Q: Which surface of the target, a bacterial YcfA family protein, does this nanobody cover?

Target sequence: MPRRKDDIEQGLRRKGFKQREGDHHYFIYWNLNGEKTAVFTKTSHTPKMRDIPDNLLGLMARQCRLNKADFLNLVDCPLSREEFERRLAQT

Starting nanobody: EVQLLESGGGLVQAGDSLRLSCAASGRTSSLVVMGWFRQAPGKEREFVAAIWARIPDTYYADSVKGRFTISRDNAKNTVYLQMNSLKPEDTAIYYCAAIIPRRLIIVTSESSYAYWGQGTQVTVSS

Predicted starting complex, target first:
């Protein structure tokens, strides 16, 4: 199920991802102690892609070390940043 | 697997510049971040700088911000550390290191780095 790019991006920013610009919009996770991590994802730079298709949502989720359902819960609020970070610490 | 080879170390005077190189070989497509650490005599190894392999982002220790610049040449699988305005306290063995994909990896923590070079000596005389 496609999702609005703006909503996904805003959700990422709410959960500790900081945006960087390049050939894509890059989102790099900073942990709860303010430390920069190697965890990142990205969205298309082009305004033509207003929605992120379902297969790309899956790719973004894997980049964040989550399955798609948990990624959407992270972005949509039910999965807290604290729980996300706890899961990241479990290798 | 991945091998990292540092070069460019040497003896310089305070205020001088020096450029270190780190050539990566092997399965370099798996690398996410490359970084530099340094270890002065009698001290613990400390983070210097990091660069992401696939995104235009870098990160620096406060002690080197504005003086050191990390850059990469993806065609050569090589990362560079340009060190300007060198000080005696920059004297150390400089190590190149690399992160492969893992869950939560703190860029400044040496335990996050899976591969390490042998190190290159930088000595800054006053």
């Amino acid at each position: 199920m496609p999702r609005r790019k703006d909503d996904i991006e805003q959700g990422l920013r709410r959960k500790g991802f900081k945006q960087r610009e390049g050939d894509h919009h890059y989102f790099i996770y900073w942990n709860l102690n303010g430390e920069k991590t190697a965890v990142f994802t990205k969205t298309s730079h082009t305004p033509k892609m207003r929605d992120i298709p379902d297969n790309l949502l899956g790719l973004m989720a894997r980049q964040c070390r989550l399955n798609k359902a948990d990624f959407l819960n992270l972005v949509d609020c039910p999965l807290s940043r604290e729980e996300f970070e706890r899961r990241l610490a479990q290798t | 697997e991945v091998q990292l080879l540092e070069s460019g170390g040497g003896l310089v005077q305070a205020g001088d510049s020096l450029r270190l190189s780190c050539a990566a070989s092997g399965r370099t497509s798996s690398l996410v971040v490359m970084g530099w650490f340094r270890q002065a005599p009698g001290k613990e190894r400390e983070f210097v700088a990091a660069i992401w392999a696939r995104i235009p982002d870098t990160y620096y220790a406060d002690s080197v911000k504005g003086r050191f610049t990390i850059s990469r040449d993806n065609a050569k699988n090589t990362v560079y550390l340009q060190m300007n305005s060198l000080k005696p306290e920059d004297t150390a063995i400089y190590y190149c290191a690399a992160i492969i994909p893992r869950r939560l990896i703190i860029v400044t923590s040496e335990s996050s780095y899976a591969y390490w070079g042998q190190g290159t000596q930088v000595t800054v005389s006053s």

A: The binder's CDR2 lies against target strand residues R20, Y26, I28 and F40. Its CDR3 runs along the target's E35 to A38 loop and reaches R65 and the end of the C-terminal helix. Numbering is sequential along each chain, not by an antibody scheme. All structures and binding outcomes here are computed, not measured.

Q: Each mutant is compared with the template, the best binder so far. Binder I106 packs against target E35. Does I to N at position 106 help or hurt?

A: It is predicted to hurt, so the template stays. No reliable pose emerges, which leaves the cause unclear.

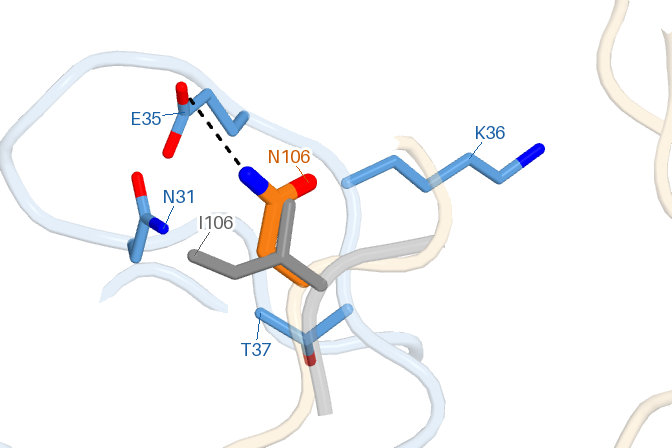
I to N at position 106 near target E35 and K36, with the old side chain gray, the new one orange and target residues blue. Dashes in these pictures mark polar contacts in a single prediction; only those that persist from model to model count as bonds in the text.

Q: Binder W52 rests on target K36. What's the verdict on W to I at position 52?

A: Unfavorable, with weaker predicted binding. The pose is uncertain, but a flat ring may cover the lysine's hydrocarbon stem better than a branched chain does.

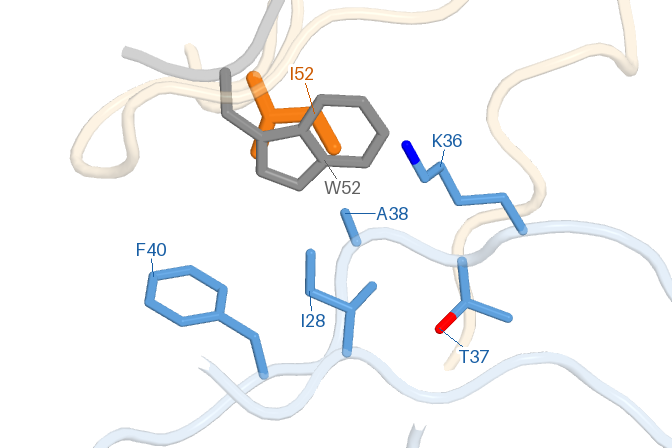
W to I at position 52, with target K36, A38 and F40.

Q: Binder R103 leans on target T91. How would affinity compare with R to G at position 103?

A: It is predicted to be higher, and this becomes the template. The G103 backbone hydrogen-bonds to target R65 and T91, although binder R102 loses its bond to R65 and L104 leaves target Y29 and T37. Glycine probably lets the backbone approach more closely.

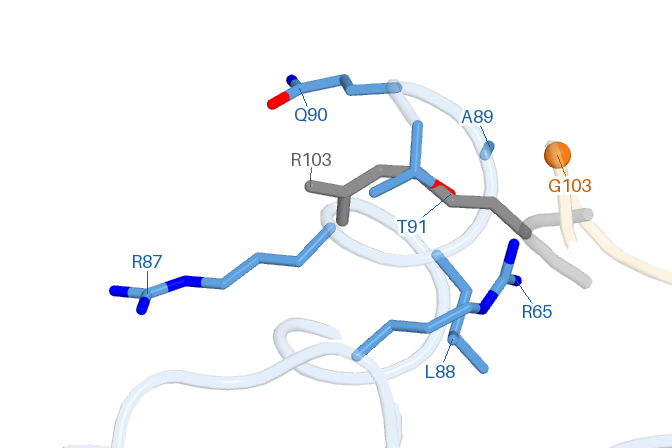
R to G at position 103, with target R65 and T91.

Q: Binder W52 now touches target K36 and A38, while A53 has no steady contact. Is W to F at position 52 with A to L at position 53 better, worse or the same?

A: Better in the prediction, and both carry forward. F52 keeps those contacts and adds target F40, while L53 makes no lasting contact. The smaller ring may fit this nonpolar patch well, but neither mutation is tested alone.

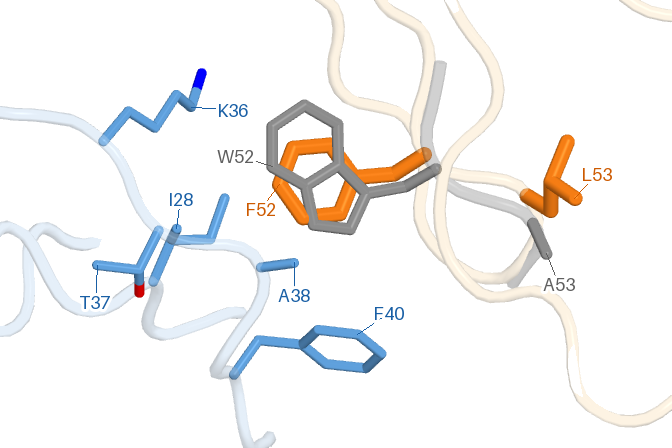
W to F at position 52 and A to L at position 53, with target K36, A38 and F40.

Q: Binder G103 bonds to target R65 and T91, and I105 packs and pairs backbones with target A38. Do G to K at position 103 and I to L at position 105 help or hurt?

A: Neither, as modelled, so the template stands. K103 only grazes the target, but L105 keeps both A38 contacts and binder R102 regains its bond to R65, perhaps compensating.

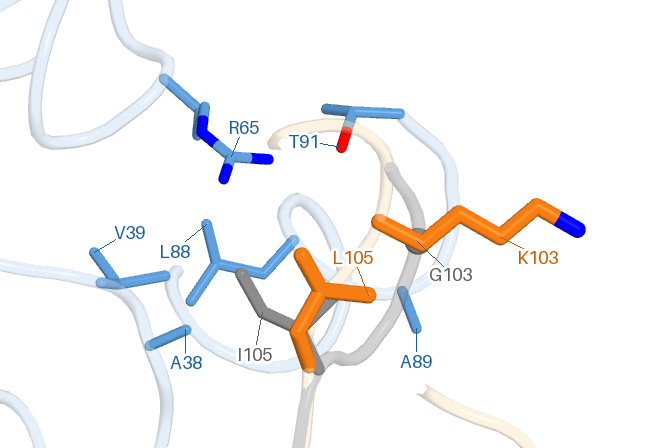
G to K at position 103 and I to L at position 105, with target A38, R65 and T91.

Q: What's the verdict on G to L at position 103, again replacing the glycine bonded to target R65 and T91?

A: Unfavorable, with weaker binding expected. L103 merely brushes R65, and losing those hydrogen bonds is the likely cost.

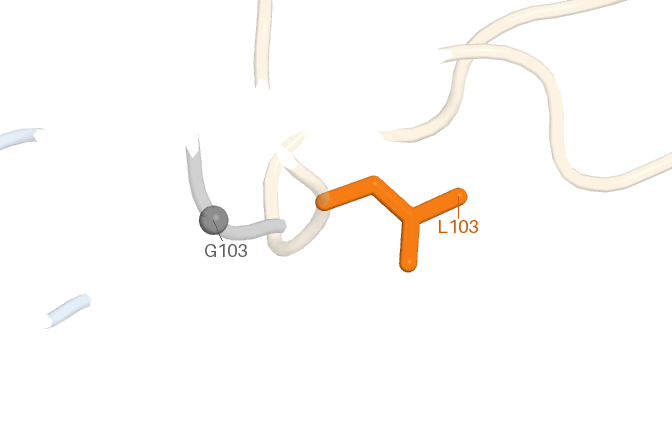
G to L at position 103, with the old binder laid onto the new pose and no target residue close enough to draw.

Q: Imagine G to I at position 103, replacing that same glycine. How would affinity compare?

A: Predicted affinity is far lower. I103 packs against target Q90 and T91 but loses the backbone bonds. Branching next to the backbone may restrict the loop's shape.

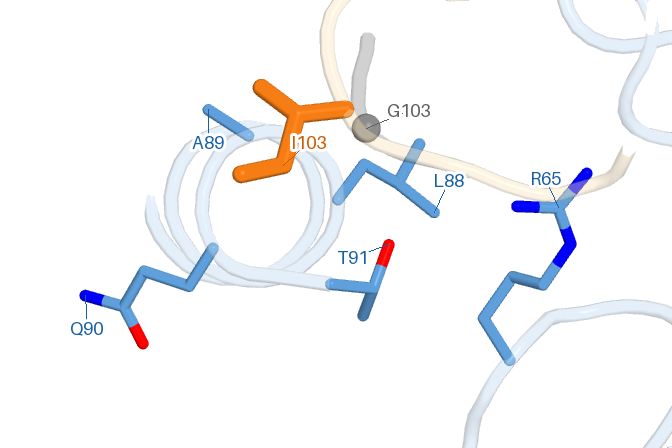
G to I at position 103, with target R65, Q90 and T91.

Q: Binder P56 sits against target Y26. Is P to Y at position 56 better, worse or the same?

A: Worse, by prediction. Y56 finds no steady partner. Proline probably supplies both a snug contact with the target's ring and a rigid CDR2 turn.

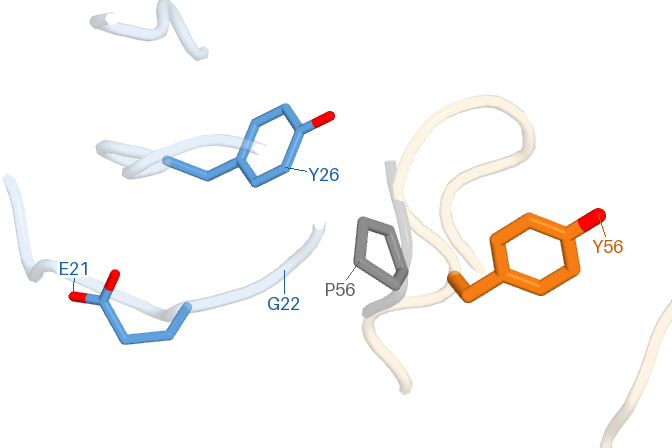
P to Y at position 56, with target E21, G22 and Y26.

Q: Binder V107 pairs backbones with target K36 and packs along K36 to A38. Does V to L at position 107 help or hurt, together with G to K at position 103, the glycine bonded to target R65 and T91?

A: Neither, in the model, and the template stays. L107 keeps valine's contacts, and K103 rests on T91. Both lysine mutants hold level, so bulk alone seems not to explain position 103.

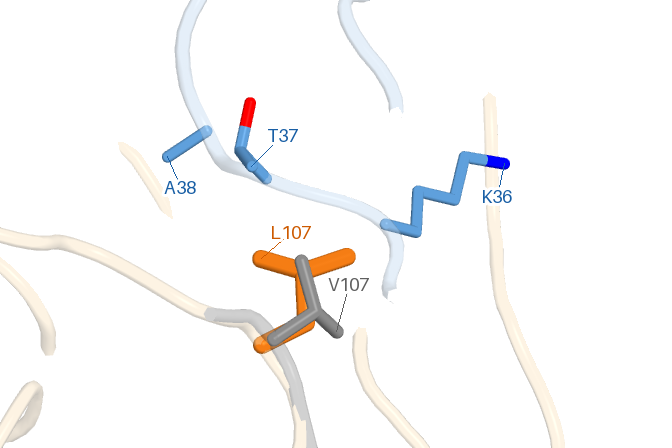
V to L at position 107, with target K36, T37 and A38.

Q: Binder I55 packs against target Y26, I28 and F40. What's the verdict on I to G at position 55, with V to L at position 107 on the target's K36 to A38 stretch?

A: Unfavorable, with weaker computed binding. L107 again keeps its contacts, while G55 hardly reaches Y26. Uncovering that hydrophobic patch is the likelier cause.

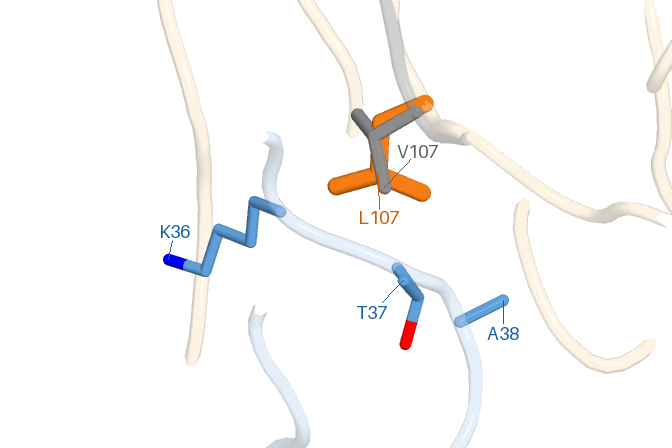
V to L at position 107, beside target K36, T37 and A38.

Q: Binder R102 skims target R65 and T91, and I106 lies against target E35. How would affinity compare with R to F at position 102 and I to T at position 106?

A: It is predicted to be comparable, so neither is kept. Both new residues touch what the old ones did. Threonine branches like isoleucine, which may explain why it is tolerated where asparagine is not.

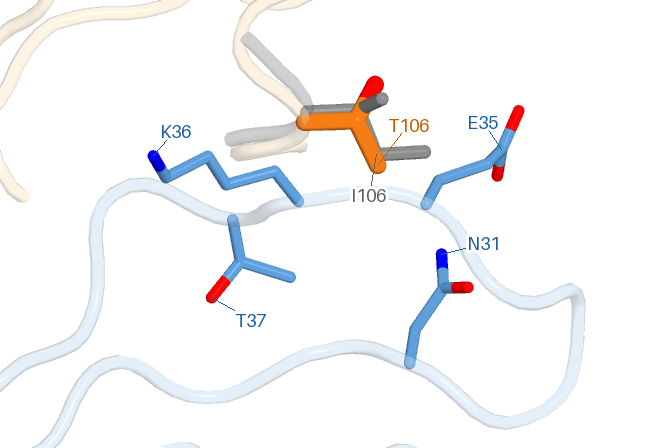
I to T at position 106, with target N31, E35 and K36.

Q: Binder P101 grazes target R65, G103 bonds to R65 and T91, and L104 packs on target A89. Is P to Y at position 101, G to H at position 103 and L to I at position 104 better, worse or the same?

A: Far worse, as predicted. Y101 hydrogen-bonds to R65 and H103 to T91, but glycine's backbone bonds vanish and I104 scarcely meets A89. The loop may be distorted, though no single mutation can be blamed.

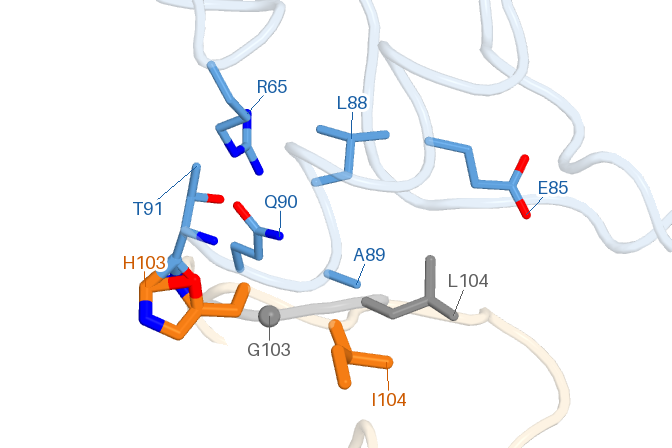
G to H at position 103 and L to I at position 104, with target R65, A89 and T91.

Q: Binder V32 brushes target A38, and G103 bonds to target R65 and T91. Do V to T at position 32 and G to S at position 103 help or hurt?

A: They are predicted to hurt. T32 remains marginal, and S103 bonds to T91 but not R65. Binder I105 also stops packing on A38, and either loss could matter.

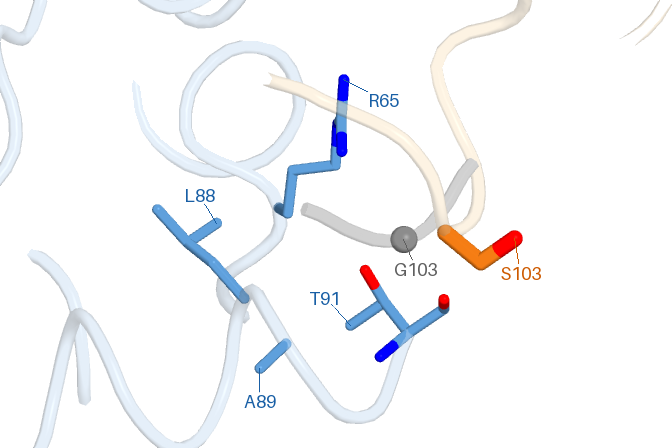
G to S at position 103, with target R65 and T91.

Q: What's the verdict on R to Y at position 102, where the arginine only skims target R65 and T91?

A: Indifferent, with no real change predicted and the template unchanged. Y102 is just as peripheral, so this side chain probably contributes little.

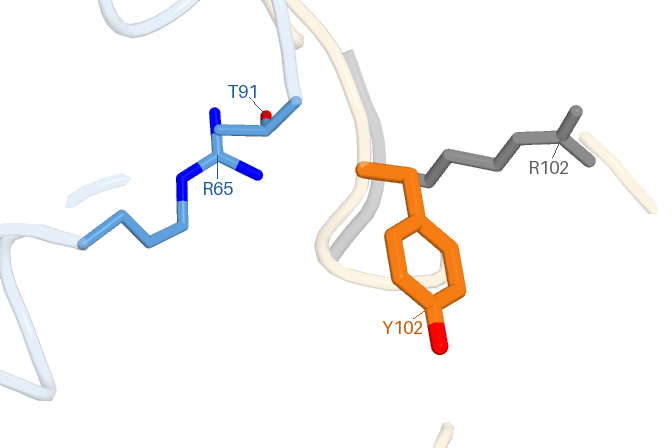
R to Y at position 102, with target R65 and T91.

Q: Binder F52 contacts target K36, A38 and F40, L104 contacts A89, and I105 pairs with A38. How would affinity compare with F to L at position 52, L to R at position 104 and I to F at position 105?

A: Far lower, by prediction, with no dependable pose. Losing the ring at 52 echoes the isoleucine mutant, but any of the three could be responsible.

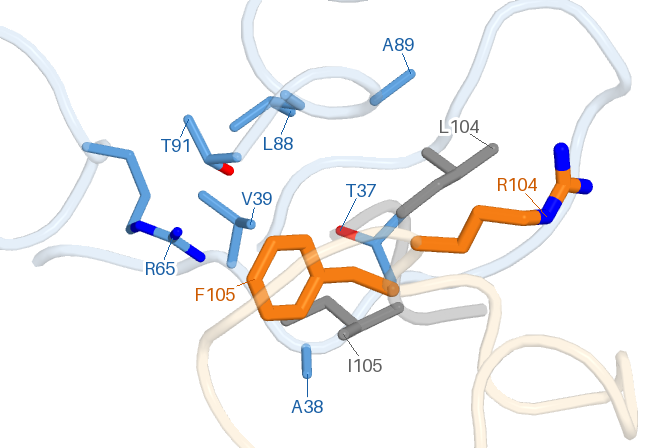
L to R at position 104 and I to F at position 105, with target A38, R65 and A89.

Q: Binder I105 pairs with target A38, I106 touches target E35, and S109 has no steady partner. Is I to Q at position 105, I to T at position 106 and S to R at position 109 better, worse or the same?

A: Better in the model, and all three enter the template. Q105 keeps the A38 contacts and hydrogen-bonds to target R65, T106 stays on E35, and R109 forms a salt bridge with E35. Polar partners for these charged target residues plausibly explain the gain, though no mutation is isolated.

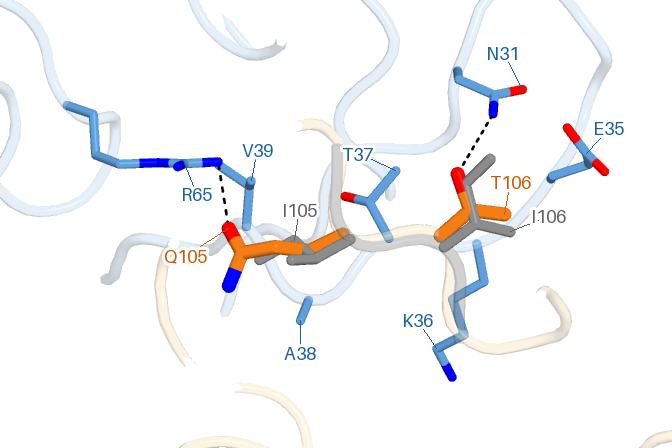
I to Q at position 105 and I to T at position 106, with target E35, A38 and R65.

Q: Binder R102 grazes target R65 and T91, V107 lines target K36 to A38, and T108 brushes target E35. Do R to H at position 102, V to R at position 107 and T to K at position 108 help or hurt?

A: They are predicted to hurt greatly, and no trustworthy pose remains. A long, positive side chain at 107 may fit poorly beside target K36, but the three effects cannot be separated.

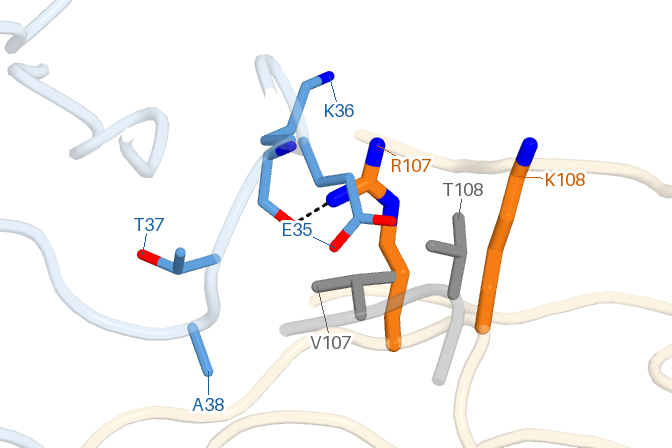
V to R at position 107 and T to K at position 108, with target E35 to A38.

Q: Binder D57 forms salt bridges with target R20 and K36 and touches I28, while T106 contacts target E35. What's the verdict on D to W at position 57 with T to Y at position 106?

A: Strongly unfavorable, with much weaker predicted binding and no settled pose. Tryptophan cannot form those salt bridges, a likely cost, though tyrosine's bulk may contribute.

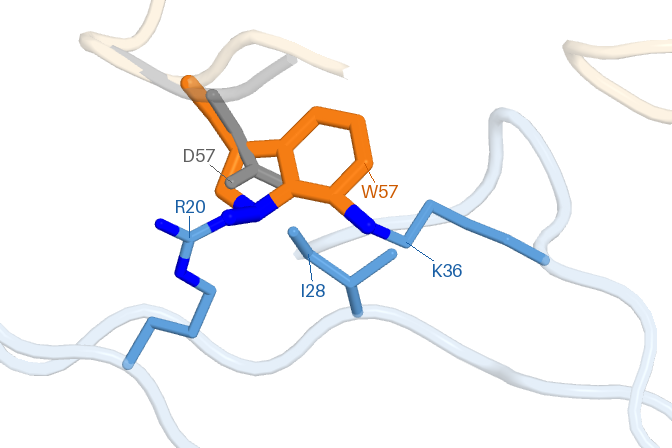
D to W at position 57, with target R20, I28 and K36.

Q: Which design is best overall?

A: The template carrying F52, L53, G103, Q105, T106 and R109. It is predicted to bind far better than the start, with a confidently modelled interface.

Final sequence: EVQLLESGGGLVQAGDSLRLSCAASGRTSSLVVMGWFRQAPGKEREFVAAIFLRIPDTYYADSVKGRFTISRDNAKNTVYLQMNSLKPEDTAIYYCAAIIPRGLQTVTRESSYAYWGQGTQVTVSS

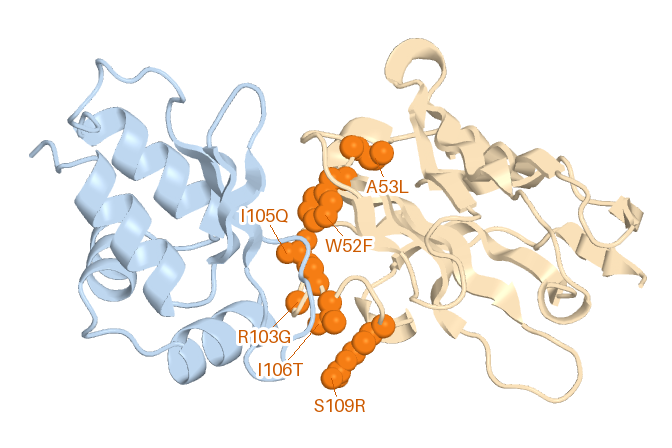
The final complex, with the target pale blue, the binder pale orange and side chains that differ from the start as orange spheres.

Q: What does this target want from a binder?

A: In CDR2, the predictions favor an aromatic ring at 52 and a hydrophobic side chain at 55 over the target patch around F40. They also favor proline at 56 against target Y26 and aspartate at 57 between target R20 and K36.

In CDR3, they favor glycine at 103, leucine at 104 against the target's helix, and backbone pairing from 105 and 107 to target A38 and K36, with valine or leucine at 107. Q105, T106 and R109 are favored as a set, facing target R65 and E35. Position 102 tolerates variety.

The predictions argue against isoleucine at 52, tyrosine at 56, leucine or isoleucine at 103, and asparagine at 106. Less certainly, because other mutations accompany them, they disfavor glycine at 55, tryptophan at 57 and arginine at 104 or 107.